# Shaping a minibinder for a DUF1653 protein

Our target is a DUF1653 domain-containing protein from Novosphingobium sp. AP12.

Target sequence: MAAPAAPDAITRDDRLMAAKALGYRSIEDATDYRNSSKQDREFADMCEWFSLHRMRHQAPRVPAAARWRHKKRGTEYEVVAVGELQMSSNMLVDGSSVVIYRGDDDRHWVRCEDEFHDGRFEKVETT

Starting minibinder: SRRRRRRIRVKLSDLTLGDLETFREIGKRKMDKVYDLMDKIYKIKSSGNEIDLDKFTEEELDQLEGVLPYFMDFKEKVDRVFKKN

In silico complex, binder last:
Amino acid sequence: MAAPAAPDAITRDDRLMAAKALGYRSIEDATDYRNSSKQDREFADMCEWFSLHRMRHQAPRVPAAARWRHKKRGTEYEVVAVGELQMSSNMLVDGSSVVIYRGDDDRHWVRCEDEFHDGRFEKVETT
Amino acid sequence: SRRRRRRIRVKLSDLTLGDLETFREIGKRKMDKVYDLMDKIYKIKSSGNEIDLDKFTEEELDQLEGVLPYFMDFKEKVDRVFKKN
């Protein structure tokens, strides 16, 4: 008999982010025994929300050891990231050069190279 | 009704697959009905299909109308924590 998948524990960081999101000054305030049942349910749900967000963004986006094979060609690849396509003014066509970039939230984005360099982005100089 | 379906569609159009996955997991821990509903929507969207609310039962539409404001509020609050100025 297979055991059910165990849920991950709510961490202190999850609780801190949940408290912040709900406007509490601290975990102590968010867990105050005087809070209403509605407040307690909201805090518990928000903690779970942040734990799920953490697990989604901290788990490998694709397992690092996973290999993918093009069935017809037989060539093998490693998925580096899953990203969101951005198209403002230029269409992506077969053979287009793209820029893949990562925000501070670890989300990946893809944009046509010409569009990335069309002036909407500037290089930040290191000091 | 038609107006209800429009309000639901507008809310659903703002949700990513990641959002739906998260709401599905939260729903799993609360009630099987919410899990099933989020899973149904996730599968339609992940397949690249348009969500056709005419194929949802009145009970499903009632559940969506009841739970979506809660999930949208949570998404907004989480997004605010992570957004840059």

Every structure and every effect on binding described here comes from a prediction model, not from a laboratory measurement.

## Design 1

We begin in the binder's fourth helix with Lys77 to Glu and Val78 to Ala, and the design ranks lower than the start. Originally, Lys77 rests against the target's Met46, and Val78 against its Trp49 and Phe50. The variant has no reliable placement on the target, and we cannot separate the charge reversal from the loss of bulk.

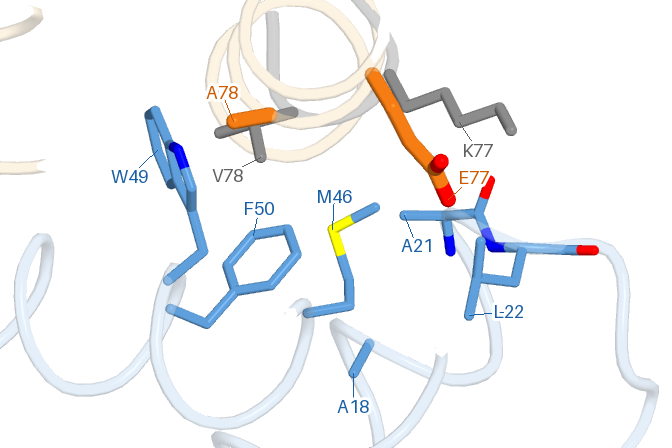
Lys77 to Glu and Val78 to Ala overlaid on the earlier pose, with old side chains gray, new ones orange, and target residues, including Met46, Trp49 and Phe50, blue. Throughout, dashed lines are the polar contacts of just the one model drawn; a bond that most other predictions lack is treated as absent in the text.

## Design 2

Back at the start, Lys77 to Ile alone is predicted to diminish binding. You might expect a hydrophobic side chain to suit the target's Met46, but the model cannot dock this variant with confidence. Perhaps lysine's reach or charge matters.

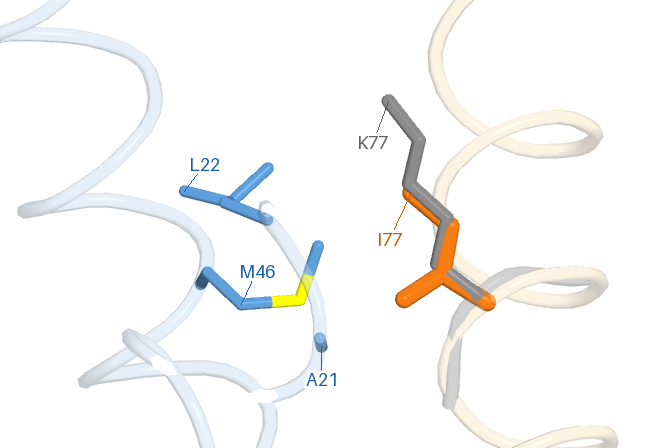
Lys77 to Ile, overlaid on the earlier pose beside target Ala21, Leu22 and Met46.

## Design 3

What about Lys77 to Leu? This too is a poorer predicted binder, with an uncertain pose. Leucine suits a helix better than isoleucine, so branching near the backbone is unlikely to be the whole explanation. Both remove a flexible, positive side chain from beside the target's Met46.

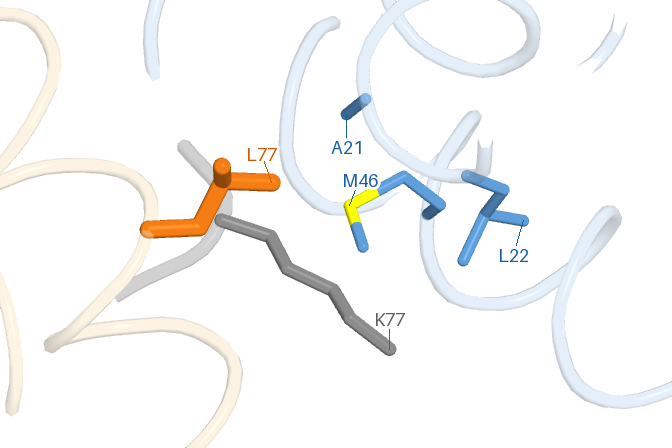
Lys77 to Leu, overlaid on the earlier pose near target Ala21, Leu22 and Met46.

## Design 4

Next come Lys77 to Ser, Val78 to Ala and Arg80 to Glu, together predicted to be harmful. The first two shorten side chains that meet the target's Met46, Trp49 and Phe50, while Arg80, on the same helix, has no lasting target contact. Lost packing or altered charge could contribute, but we have no dependable pose to check.

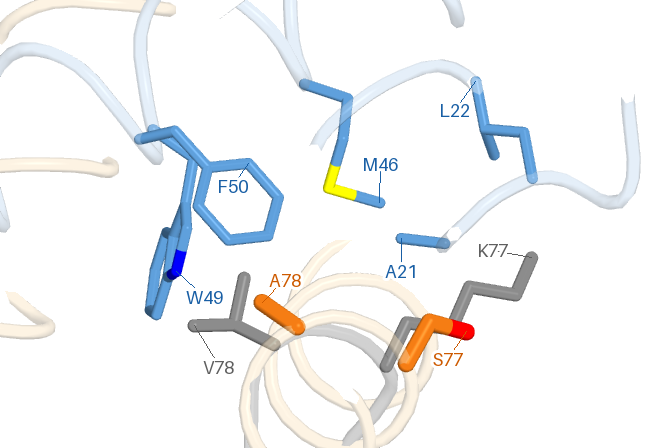
Val78 to Ala and Lys77 to Ser, with target Met46, Trp49 and Phe50.

## Design 5

With Lys75 to Pro, the design ranks lower. Lys75 only grazes the target's Trp49, so there is little direct contact to lose. The new pose is uncertain, but proline cannot donate a backbone hydrogen bond, and it plausibly distorts the fourth helix.

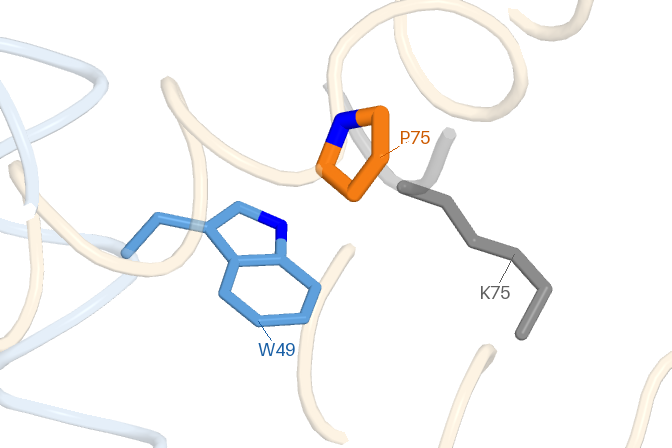
Lys75 to Pro, superimposed on the earlier pose beside target Trp49.

## Design 6

Pairing Tyr70 to Val with Val81 to Leu gives a poorer predicted binder. Along the fourth helix, Tyr70 hydrogen-bonds to the target's Asp45, and Val81 fits against its Ala21 and Phe50. Valine lacks tyrosine's hydroxyl, and leucine may crowd its neighbours. The complex is unresolved, and either substitution could be responsible.

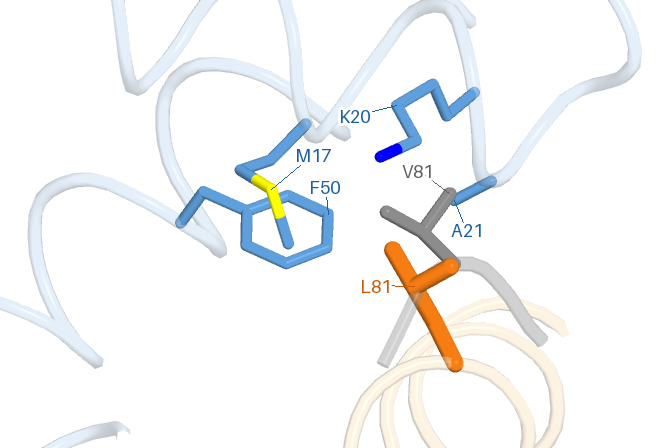
Val81 to Leu among target Met17, Lys20, Ala21 and Phe50.

## Design 7

Now take Phe74 to Val, which ranks about level with the start. The original ring, on the fourth helix, lies across the target's Glu42, Asp45, Met46 and Trp49. The tie hints that this ring is dispensable, although valine's own contacts cannot be assigned reliably. The start remains the best design so far.

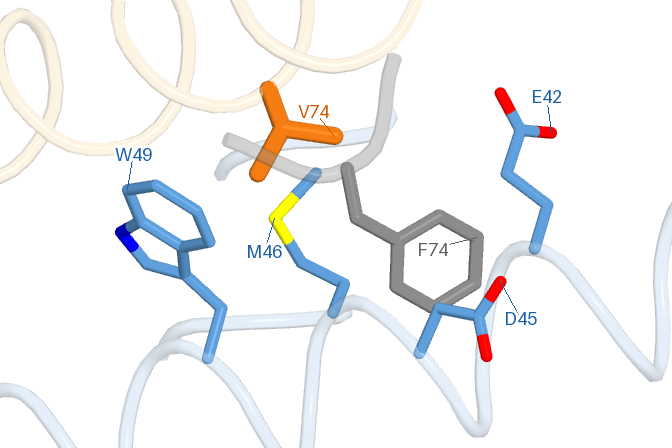
Phe74 to Val beside target Glu42, Asp45, Met46 and Trp49.

## Design 8

Over in the second helix, Gly18 to Glu is predicted to boost binding. Glycine hardly reaches the target's Arg56. Glutamate lies against that arginine, forms a salt bridge with it, and hydrogen-bonds to the target's His57. Elsewhere, the binder's Val78 gains contact with target Met46.

A reasonable reading is that a long acidic side chain engages a basic patch that glycine leaves unused, and it may also steady the helix. This becomes the best design so far, and we build on it.

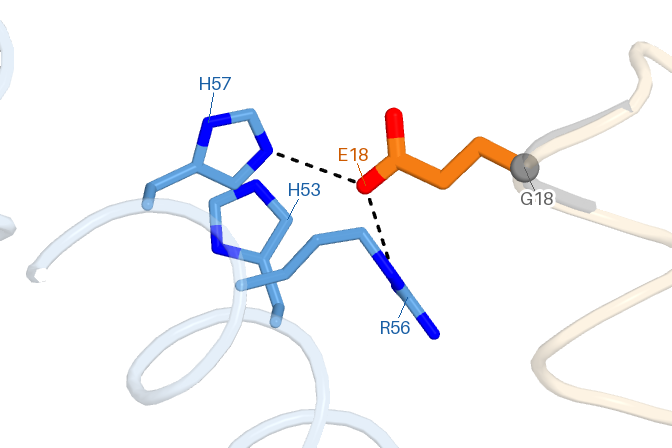
Gly18 to Glu near target His53, Arg56 and His57, with the old binder overlaid on the new pose.

## Design 9

In the binder's terminal loop, Phe82 to Glu with Asn85 to Ile ranks far lower. Phe82 normally nestles among the target's Trp49, Phe50, His53 and Asp105. Asn85 makes a backbone hydrogen bond to target Gln86 and touches its Tyr101 and Trp109. Putting a carboxylate among aromatic rings and beside an aspartate is probably costly, but no trustworthy pose emerges, and Ile85 may share the blame.

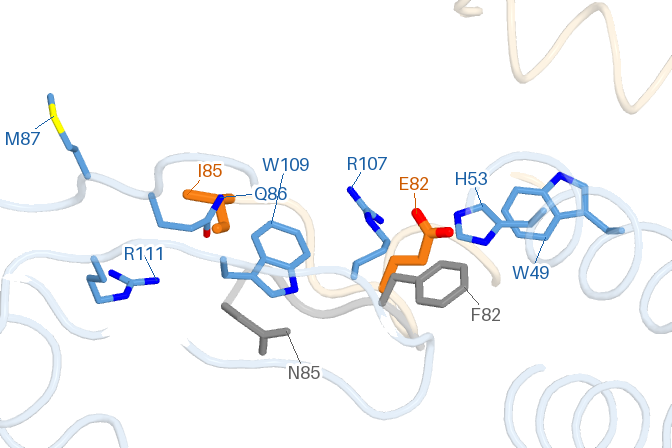
Phe82 to Glu and Asn85 to Ile, overlaid on the earlier pose near target Trp49, His53, Gln86 and Trp109.

## Design 10

Val34 to Ala, in the third helix, is predicted to be harmless, with no clear gain. Neither side chain makes a persistent contact with the target, which fits the unchanged ranking. We keep Val34.

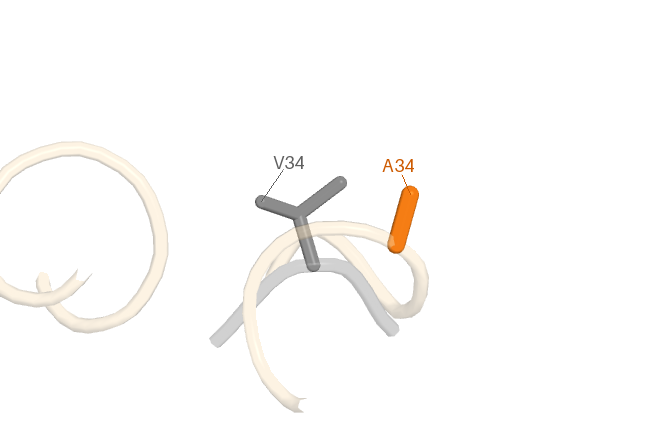
Val34 to Ala, with no target residue near enough to draw.

## Design 11

Combining Lys77 to Tyr with Val78 to Ile is predicted to diminish binding sharply. In the best design so far, Lys77 touches the target's Leu22 and Met46 and forms a salt bridge with its Glu42. Val78 sits against target Met46, Trp49 and Phe50. Tyrosine gives up the charge pairing, and isoleucine may overfill a tight spot, though both ideas remain guesses without a reliable pose.

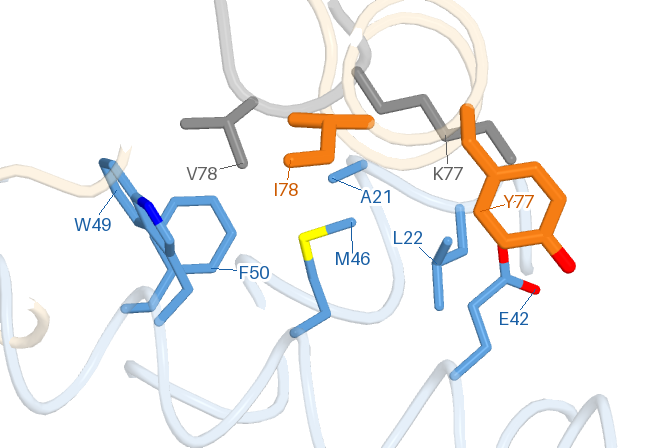
Lys77 to Tyr and Val78 to Ile, overlaid on the earlier pose by target Glu42, Met46, Trp49 and Phe50.

## Design 12

Here the second helix takes Glu18 to Asp, Ile26 to Tyr and Lys30 to Pro, and the result ranks lower. Aspartate shortens the reach toward the target's Arg56 and His57. Tyrosine adds bulk where Ile26 skims target Asp45 and Glu48. Proline cannot keep Lys30's salt bridge to that Asp45, and may bend the helix. The placement is too uncertain to choose among these explanations.

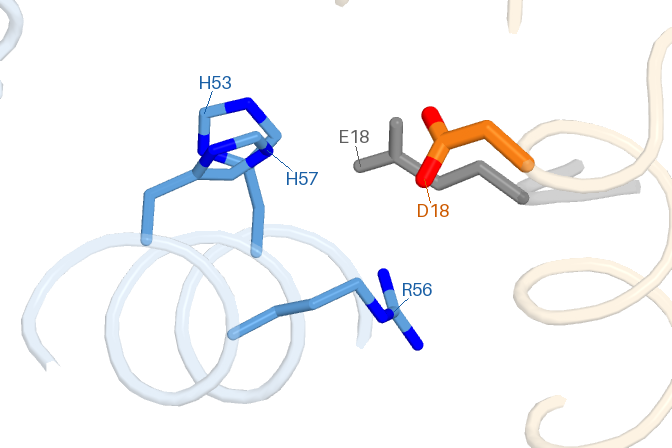
Glu18 to Asp, superimposed on the earlier pose near target His53, Arg56 and His57.

## Design 13

Arg80 to Thr with Phe82 to Val leaves the ranking about where it is. Arg80 only brushes the target's Ala21, and threonine has no regular partner. Val82 keeps the contacts with target Trp49 and Phe50 while giving up His53 and Asp105. Meanwhile, binder Tyr70 gains contact with target Glu42, and binder Asp73 no longer sits near that like charge.

Set beside design 9, this suggests that hydrophobic character matters more than a ring at position 82. Neither substitution is carried forward.

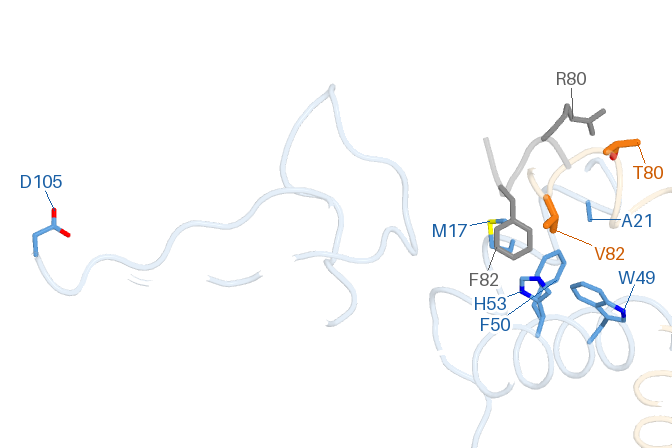
Phe82 to Val and Arg80 to Thr, with target Ala21, Trp49, Phe50, His53 and Asp105.

## Design 14

Together, Glu18 to Thr and Glu21 to Asp are predicted to be harmless. Thr18 still touches the target's Arg56 but loses the salt bridge and the hydrogen bond to its His57. Asp21, a helical turn along, preserves Glu21's own bridge to Arg56.

The pose also shifts. Binder Phe74 gains contact with target Glu42, binder Asp73 leaves that acid's vicinity, and binder Val81 loses target Met17. These changes may offset each other. We keep both glutamates.

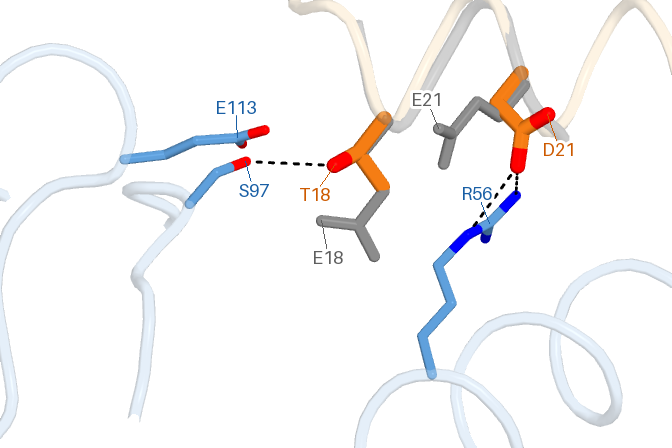
Glu18 to Thr and Glu21 to Asp near target Arg56, Ser97 and Glu113, with the old binder overlaid on the new pose.

## Design 15

Thr22 to Glu, Val78 to Met and Asn85 to Glu make a poorer predicted binder. Thr22, in the second helix, touches the target's Trp49 and hydrogen-bonds to its Arg56, a double role that glutamate may fill badly. Methionine needs more room against target Trp49 and Phe50, and Glu85 adds charge where asparagine meets target Tyr101 and Trp109. With the pose in doubt, we cannot single out a cause.

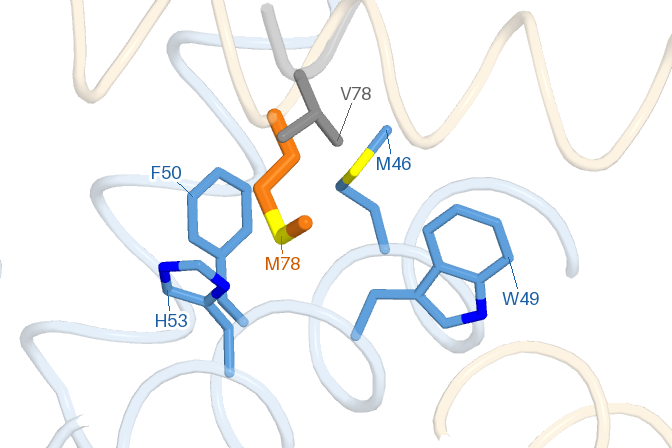
Val78 to Met beside target Met46, Trp49, Phe50 and His53.

## Design 16

Now consider Phe74 to Ile with Val78 to Ala. This design ranks far higher and becomes the best design so far. Ile74 keeps the target's Met46 and Trp49 but releases its Asp45, which binder Tyr70 now leans against. Ala78 keeps target Trp49 and Phe50 but releases Met46. Binder Lys77 also loses its packing against target Leu22 and Met46.

Notice that the gain comes with contacts being shed. Smaller hydrophobic side chains may let the fourth helix seat more comfortably against the target's bulky rings. The credit belongs to the pair, since neither is tested alone, and Ala78 also appears in the lower-ranking designs 1 and 4, where Lys77 is replaced.

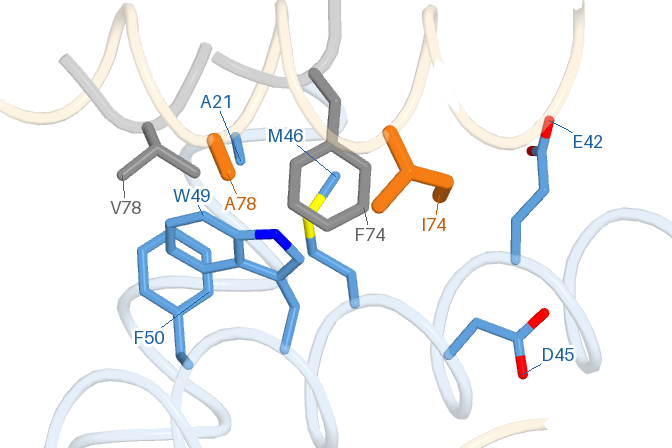
Phe74 to Ile and Val78 to Ala, facing target Asp45, Met46, Trp49 and Phe50.

## Design 17

On that new background, Glu18 to Tyr, Tyr70 to Phe and Lys77 to Ala are predicted to be very harmful. They remove the carboxylate that engages the target's Arg56 and His57, the hydroxyl that bonds to its Asp45, and a lysine that now only skims its Ala21, Leu22 and Met46. Losing these polar groups together could explain the drop, but there is no credible pose to confirm it.

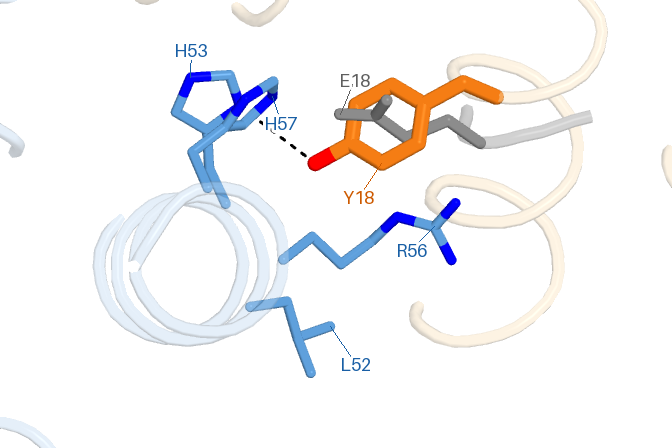
Glu18 to Tyr near target Leu52, His53, Arg56 and His57.

## Design 18

Glu21 to Arg with Thr22 to Ile ranks lower. Arg21 still touches the target's Arg56, but a salt bridge has become a meeting of positive charges. Ile22 retains target Trp49 and Leu52 and adds His53, while losing threonine's hydrogen bond to Arg56. Binder Lys77 gains packing against target Ala21 and Met46. Apparently, the extra packing does not repay the poorer chemistry around Arg56.

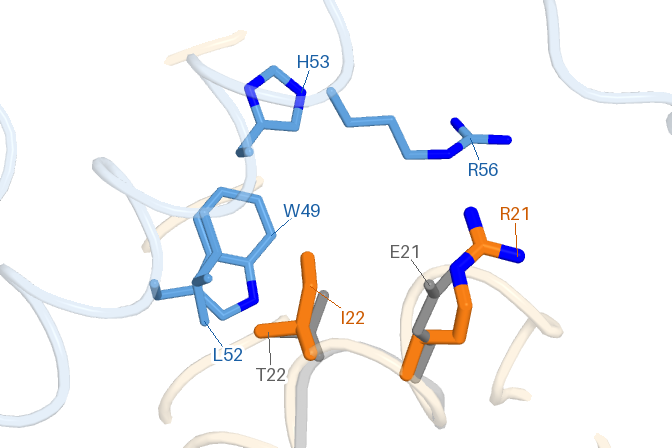
Thr22 to Ile and Glu21 to Arg near target Trp49, Leu52, His53 and Arg56, with the old binder overlaid on the new pose.

## Design 19

Glu21 to Ala, Arg29 to Lys and Asn49 to Lys are together predicted to be helpful, and we keep them. Binder Ala21 scarcely reaches the target's Arg56, and the salt bridges to it from positions 21 and 18 both disappear. Lys29, in the second helix, preserves arginine's packing and salt bridge with target Glu48. Binder position 49, in a loop, has no consistent target contact before or after.

Binder Lys77 gains contact with the target's Ala21, but the contacts do not really explain this improvement.

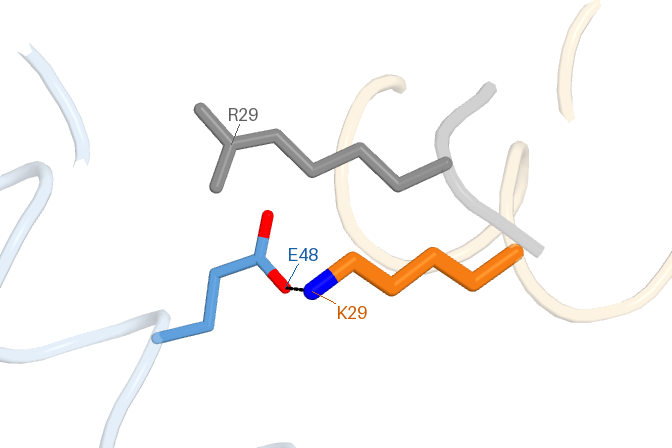
Arg29 to Lys beside target Glu48, with the old binder overlaid on the new pose.

## What this target wants from a binder

Design 19 is the best overall, ranking far higher than the start, with a confidently predicted interface. It carries Gly18 to Glu, Glu21 to Ala, Arg29 to Lys, Asn49 to Lys, Phe74 to Ile and Val78 to Ala.

Final sequence: SRRRRRRIRVKLSDLTLEDLATFREIGKKKMDKVYDLMDKIYKIKSSGKEIDLDKFTEEELDQLEGVLPYFMDIKEKADRVFKKN

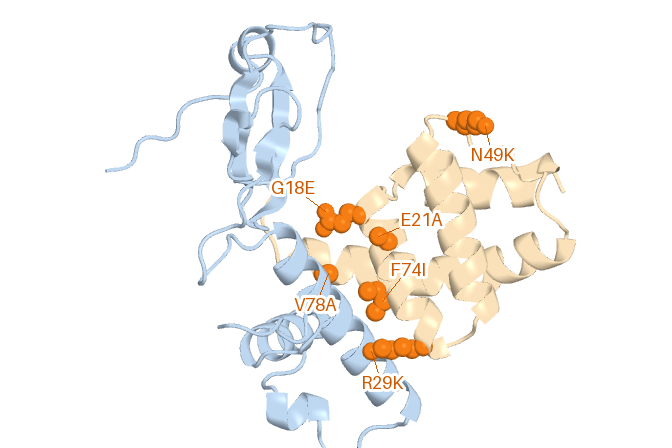
The whole final complex, with the target pale blue, the binder pale orange, and side chains that differ from the start as orange spheres.

So what should we take away? First, the predictions favor hydrophobic side chains of suitable size over the target's Met46, Trp49 and Phe50. The binder supplies the compact pair Ile74 and Ala78, flanked by Phe23, Val81 and Phe82. Valine appears tolerable at 82, at least alongside Thr80.

Second, they favor complementary polar groups on either side. On the target's acidic side, binder Lys29 pairs with Glu48, Lys30 with Asp45 and Lys77 with Glu42, while Tyr70 hydrogen-bonds to Asp45. On its basic side, binder Thr22 hydrogen-bonds to Arg56, and binder Glu18 touches Arg56, bonds to His57 and pairs with Arg107. A salt bridge to Arg56 itself seems optional.

Finally, the predictions argue against replacing binder Lys77, since every design that does so ranks lower, and against proline in the contacting helices. More tentatively, because these substitutions come in groups, they disfavor a side chain larger than valine at 78, an acid at 82, a positive charge at 21, and losing the hydroxyl at 22 or 70.